# A nanobody against pyridoxamine 5'-phosphate oxidase

An isoleucine on a helix of the target, pyridoxamine 5'-phosphate oxidase from Pontimonas, meets the nanobody's framework, CDR2 and CDR3 at once. Nearby lie a threonine, a glutamate and a histidine. Every effect below comes from comparing predicted complexes, so structures and outcomes alike are computed, not measured.

Target: MDTSSDSPVTELTTEECWQLLASHEVGRLATTAGGVLDIFPITYVVDNESLVFRTGPGTKLVELTINENVAFEIDHYDDREGYSVVLHGHAQQLDTMSEVDQAKTLGIPDLFPTERPRVVRINPTHITGRRFRRS

Starting binder: QVQLVESGGGLVQAGGSLRLSCAASGYTDSLSAMGWFRQAPGKEREGVAAMYLLSGSTLYADSVKGRFTISRDKGKNTVYLQMDSLKPEDTATYYCAAREGGYGVIREVHWGQGTQVTVSS

Folding the sequences together gives this model.
């Protein structure tokens, strides 16, 4: 007897998680440095089983350089179902001209504009997802 | 285990300069980045500057770019923060931080005890 069939919550496969990540434009990035836990929205794209986003130069990027460990989350909720995907990974600034130029072709949405943006890739170490149905 | 010791803080007039040092000791072969954070009274700790130890690449908060320079002494795993054109807004406790290189999901970050910088107008 499969406990997932007796539960309103089922686990998503890794492939399903990536498909859901690719269907969203905005998620929540969680960071920590110096005892400060922060969460903020980013616009992103999926690129070869990684996430790419833009952020402004400054304090946040310095903090990500020192603590590159991040978590990232998307979710959806309506009257029929809900799901969430949580991804853990390491943030890496793309800093060569080739990497930056290649990132420009990815079409990252510009919903949170910033001056002289830097490009960051999240390299995943772990990804999980859950789905449930509403009664 | 890694220990970080900051030095070089003090009182300085606006427009002046200070140089902070952070000496890393213990098992330092695993460190891959070092940087400086600061915390002013009533504010949360914020990043100021960072350096990747292998490549030497550097990053700065916008508020200090052009005035502060992070550098290192390769022979001793010591990083410095040269702070020029200091402003009263730079008054804070300055902390050194160091990050270990990539093993596992969560990489260890080490912190120093802090050194006070006070910039009077």
């Amino acid at each position: 007897m499969d406990t997932s069939s007796d539960s309103p919550v089922t686990e998503l496969t890794t492939e399903e998680c990536w498909q859901l990540l690719a269907s969203h434009e905005v998620g929540r990035l969680a960071t920590t440095a110096g005892g400060v836990l922060d969460i903020f929205p980013i616009t992103y794209v999926v690129d070869n089983e990684s996430l790419v986003f833009r952020t402004g130069p400054g304090t946040k990027l310095v903090e990500l350089t020192i603590n590159e460990n991040v978590a990232f989350e998307i979710d959806h909720y309506d009257d029929r179902e809900g799901y969430s995907v949580v991804l853990h990974g390491h943030a890496q600034q793309l800093d060569t001209m080739s990497e930056v130029d290649q990132a420009k072709t990815l079409g990252i949405p510009d919903l949170f504009p910033t001056e002289r943006p830097r490009v960051v890739r999240i390299n995943p170490t772990h990804i999980t997802g859950r789905r449930f149905r509403r009664s | 285990q890694v220990q970080l010791v900051e030095s070089g803080g003090g009182l300085v007039q606006a427009g002046g300069s200070l140089r902070l040092s952070c000496a890393a000791s213990g098992y330092t072969d695993s460190l891959s980045a070092m940087g400086w954070f600061r915390q002013a009274p009533g504010k949360e700790r914020e990043g100021v500057a960072a350096m990747y130890l292998l490549s030497g690449s550097t990053l700065y908060a916008d508020s200090v770019k052009g005035r502060f320079t992070i550098s290192r002494d390769k022979g001793k795993n010591t990083v410095y923060l040269q702070m020029d054109s200091l402003k009263p807004e730079d008054t804070a406790t300055y902390y050194c931080a160091a990050r270990e290189g990539g093993y596992g999901v969560i990489r260890e970050v080490h912190w120093g005890q802090g050194t006070q910088v006070t910039v009077s107008s």

Numbering runs sequentially along each chain, not by an antibody scheme. All mutations are in the binder, and each mutant is built on and compared with the incumbent, the best design so far.

## Y52E

After Y52E, how well does the nanobody bind? Probably about as well as before, and the incumbent stays. Tyr52 in CDR2 packs against target Thr65, which glutamate only grazes. Binder Leu59 also loses Thr65, and binder Gly47 loses its backbone hydrogen bond to target Glu63. The ring seems dispensable.

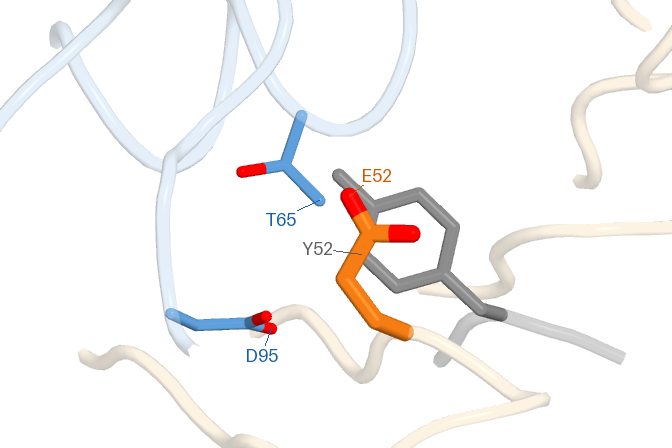
Y52E near target Thr65 and Asp95, with the old side chain gray, the new one orange and target residues blue. Here and below, any dashes link polar atoms that lie close in one sampled model; a bond that most other predictions lack is treated as absent in the text.

## R107K

Would R107K make a stronger or weaker binder? Weaker, by prediction. Arg107 in CDR3 forms a salt bridge with target Glu68, hydrogen-bonds to His90 and, through a backbone contact, to Asn69. The lysine mutant has no reliable placement, suggesting that positive charge alone is insufficient.

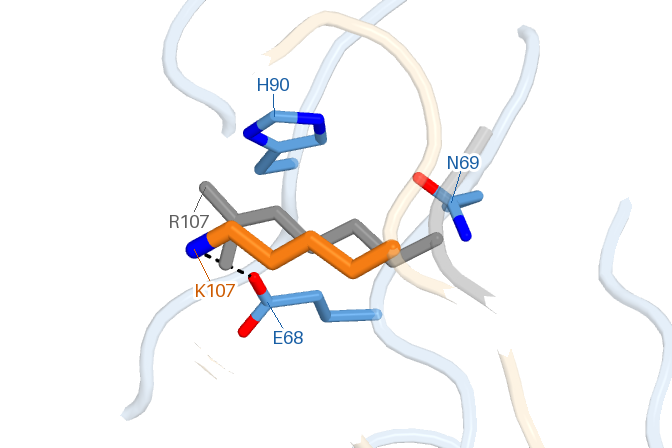
R107K beside target Glu68, Asn69 and His90.

## A50L

What does A50L do to the interaction? It is predicted to loosen it greatly. Ala50 in CDR2 nestles against target Thr65 and Ile66. With leucine no convincing complex forms, probably because the helix leaves little room.

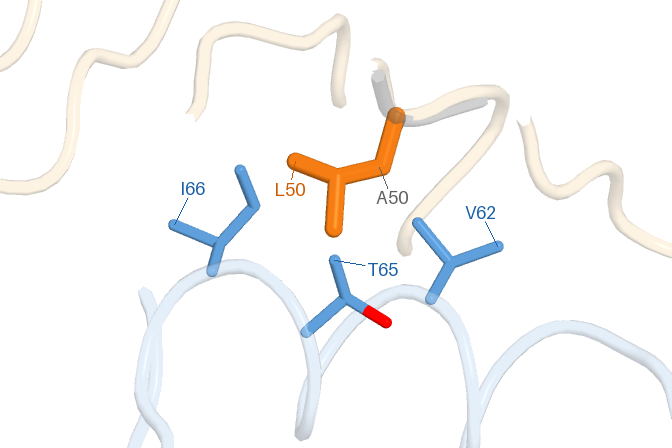
A50L, overlaid on the incumbent's pose, with target Val62, Thr65 and Ile66.

## A50I

How does the binder fare after A50I? Probably far worse. Isoleucine branches closer to the backbone than leucine, and again no dependable pose emerges. Hydrophobic character seems unable to offset bulk against target Thr65 and Ile66.

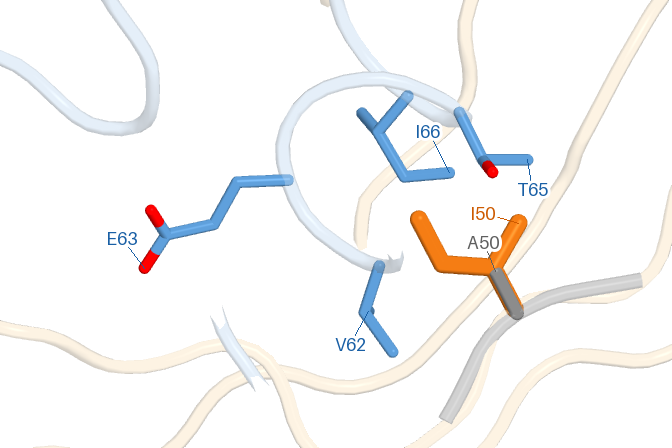
A50I, overlaid on the incumbent's pose, with target Val62, Glu63, Thr65 and Ile66.

## R99D

Is binding stronger or weaker with R99D? The prediction is weaker. Arg99 in CDR3 hydrogen-bonds to the backbone of target Thr65, lies against Ile66 and forms a salt bridge with Glu68. Aspartate is shorter and may repel Glu68; the mutant's position is uncertain.

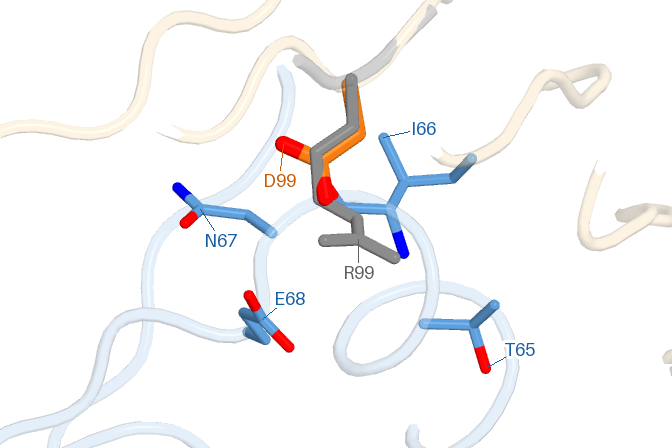
R99D, overlaid on the incumbent's pose, with target Thr65 through Glu68.

## Y52S + A97V

Say what Y52S + A97V does to the interaction. It likely loosens it. Serine removes the ring from target Thr65, while valine enlarges CDR3's Ala97, which skims Ile66. The complex is unresolved. Since Y52E is tolerated, crowding by valine is plausible but not isolated.

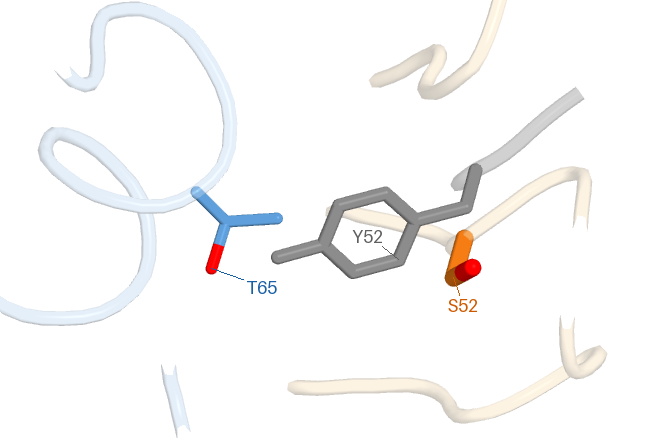
Y52S near target Thr65.

## L54A + S57R

After L54A + S57R, how well does it bind? Probably less well. In CDR2, Leu54 has no lasting target contact and Ser57 brushes target Asp95. Arginine could in principle pair with that acid, but no trustworthy pose appears. The contacts do not explain the loss.

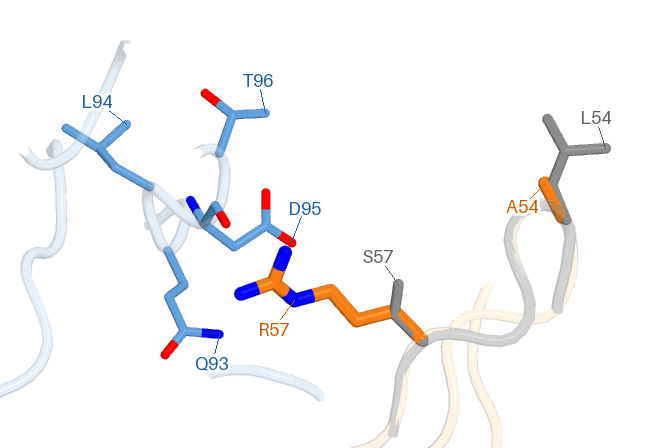
L54A + S57R, overlaid on the incumbent's pose, with target Gln93 through Thr96.

## A50G + R107N

Would A50G + R107N strengthen or weaken binding? The model says weaken, and leaves the placement in doubt. Glycine removes the methyl against target Thr65 and Ile66, and asparagine cannot form a salt bridge with Glu68. Either could be responsible.

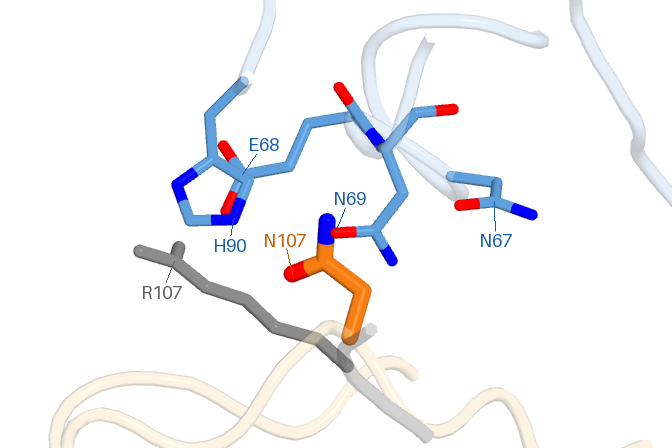
R107N, overlaid on the incumbent's pose, with target Asn67, Glu68, Asn69 and His90.

## G35Y

What does G35Y do to the interaction? It is expected to loosen it sharply. Gly35 in CDR1 just reaches target Ile66, and the tyrosine mutant finds no settled pose. The ring probably fills space that the helix needs.

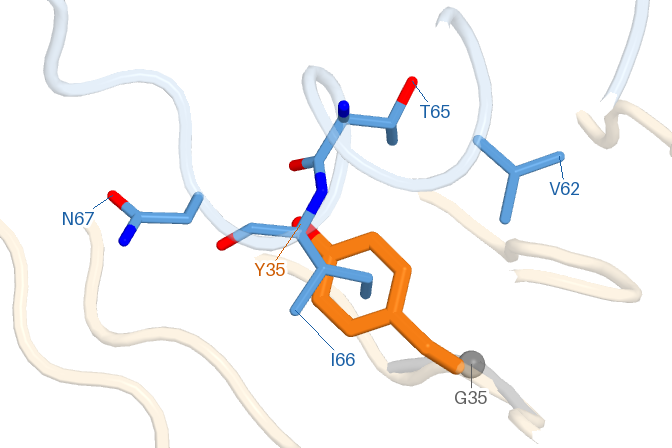
G35Y, overlaid on the incumbent's pose, with target Val62, Thr65, Ile66 and Asn67.

## A33L + Y52T

How well does A33L + Y52T bind? Probably less well than the incumbent. Binder Ala33 in CDR1 lightly touches target Thr65 and Ile66, so leucine may crowd them, while threonine shortens position 52's reach. Docking is uncertain, and the effects cannot be separated.

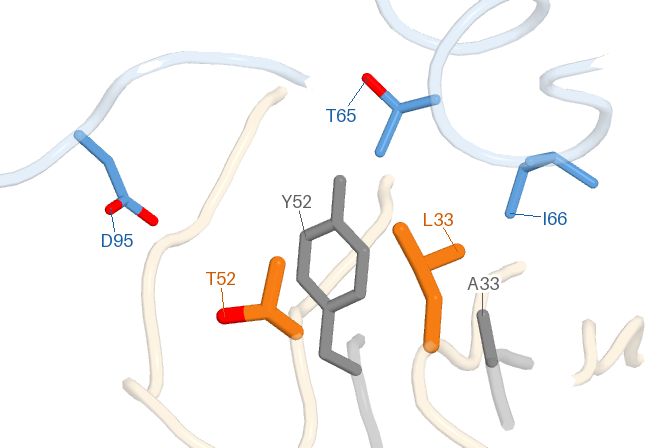
A33L + Y52T with target Thr65, Ile66 and Asp95.

## A50Y + L59V

Is A50Y + L59V a stronger or weaker binder? Much weaker, as modelled, with no credible pose. Valine shortens CDR2's Leu59, which rests on target Leu61 and Thr65. Tyrosine at 50 is the likelier cause, since smaller enlargements there already fare badly alone.

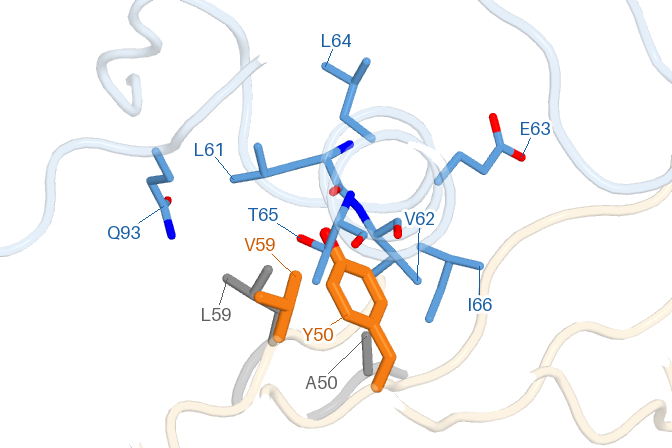
A50Y + L59V, overlaid on the incumbent's pose, with target Leu61 through Ile66 and Gln93.

## L59E + G104M

Say how L59E + G104M affects the interaction. It probably loosens it. Glutamate brings charge to a greasy contact with target Leu61 and Thr65. Methionine replaces a flexible CDR3 glycine that grazes target His90. Either might explain the ill-defined complex.

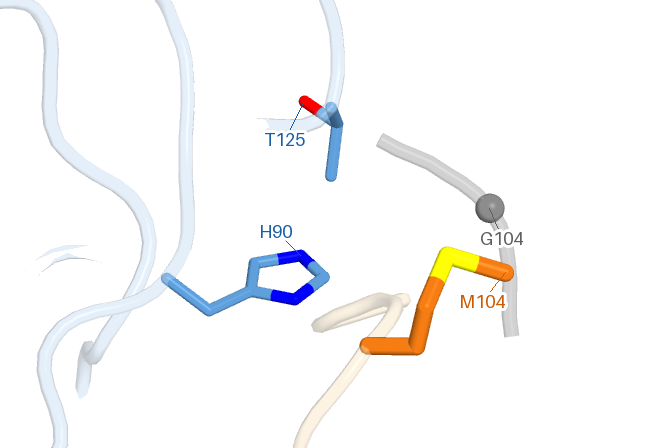
G104M, overlaid on the incumbent's pose, with target His90 and Thr125.

## Y52M + A97N

After Y52M + A97N, how well does it bind? Probably far less well, and without a clear pose. Methionine replaces the ring on target Thr65, and asparagine puts a larger, polar group near Ile66. Suspicion again falls on position 97, though it is never changed alone.

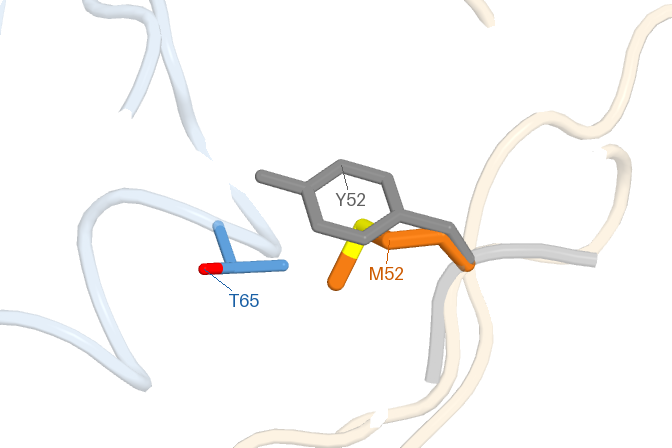
Y52M, overlaid on the incumbent's pose, near target Thr65.

## A33L + R107K

Would A33L + R107K bind more strongly or more weakly? Much more weakly, by prediction, with the docking unresolved. Lysine alone already disturbs the arrangement with target Glu68 and His90. The steeper drop suggests that leucine adds its own penalty near Thr65 and Ile66.

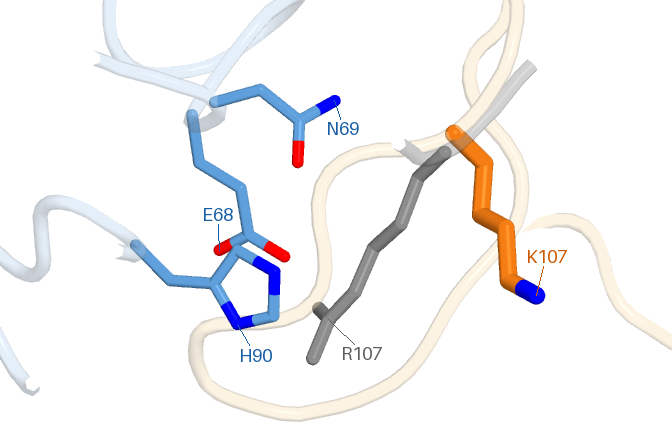
R107K, overlaid on the incumbent's pose, with target Glu68, Asn69 and His90.

## I106S

What does I106S do to the interaction? It is predicted to tighten it, and this mutant becomes the incumbent. Ile106 in CDR3 skims target Asn69, whereas serine makes no persistent contact. Binder Leu59, Arg107 and Val109 even lose packing on target Thr65, Glu68 and Asn67, respectively. The contacts do not explain the gain; a small polar residue may simply suit the loop.

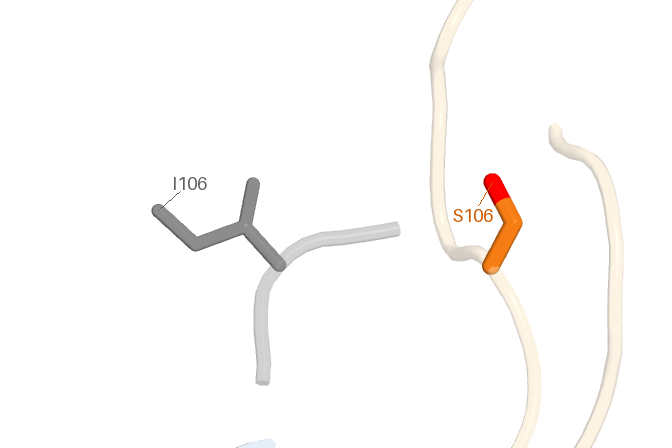
I106S, with the previous binder overlaid on the new pose and no target residue near enough to draw.

## A33Q + G35F

With Ser106 in place, how well does A33Q + G35F bind? Probably far less well. Both mutations enlarge small CDR1 residues bordering target Ile66, and no stable placement is found. Crowding would fit the G35Y result, though either could contribute.

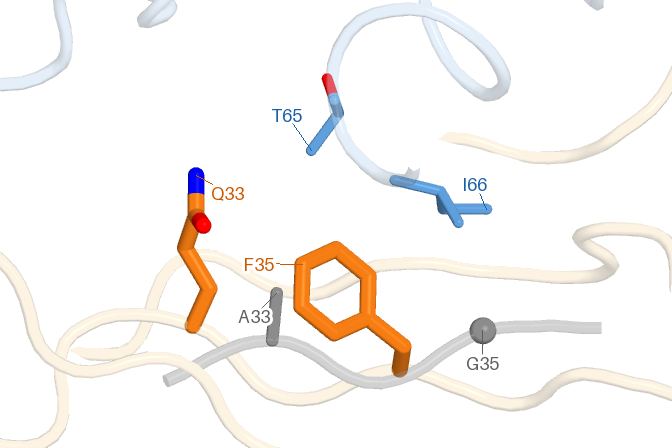
A33Q + G35F with target Thr65 and Ile66.

## Y52Q + R107H

Would Y52Q + R107H give a stronger or weaker binder? Much stronger, by prediction, and it becomes the incumbent. In the Ser106 design, Tyr52 packs on target Thr65 and Gln93; glutamine only brushes these and Asp95. His107 trades arginine's salt bridge with target Glu68 for a hydrogen bond, and still packs on His90 without hydrogen-bonding to it. Binder Val109 regains target Asn67. A compact ring that can donate a hydrogen bond may fit better than flexible lysine or arginine, but neither mutation can be credited alone.

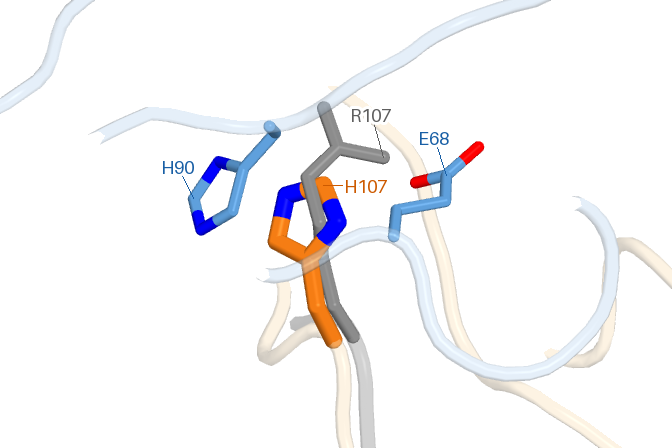
R107H beside target Glu68 and His90.

## What this target wants

The best design carries Y52Q + I106S + R107H. Its predicted binding is far better than the start's, and its modelled interface is moderately confident.

Final binder: QVQLVESGGGLVQAGGSLRLSCAASGYTDSLSAMGWFRQAPGKEREGVAAMQLLSGSTLYADSVKGRFTISRDKGKNTVYLQMDSLKPEDTATYYCAAREGGYGVSHEVHWGQGTQVTVSS

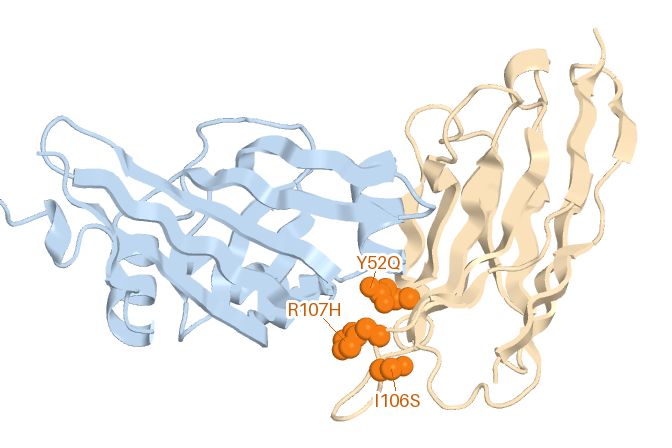
The final complex, with the target pale blue, the binder pale orange and side chains changed from the start as orange spheres.

The predictions favor a close fit around target Thr65 and Ile66. Binder Phe37, Ala50, Arg99 and Val109 surround Ile66, while Leu59 rests on target Pro57 and Leu61. They favor alanine at binder position 50 and glycine at 35 and, on evidence from paired mutations only, small residues at 33 and 97.

At the polar edge, they favor Arg99 reaching target Glu68 and the Thr65 backbone, and a residue at 107 that hydrogen-bonds to Glu68 while packing on His90. The best combination has histidine there, glutamine at 52 and serine at 106. Hydrogen bonds from binder Ser55 to target Asp95, and from the binder's Gly47 backbone to target Glu63, add support in the model.

The predictions disfavor aspartate at 99, lysine at 107 and, above all, added bulk against the helix.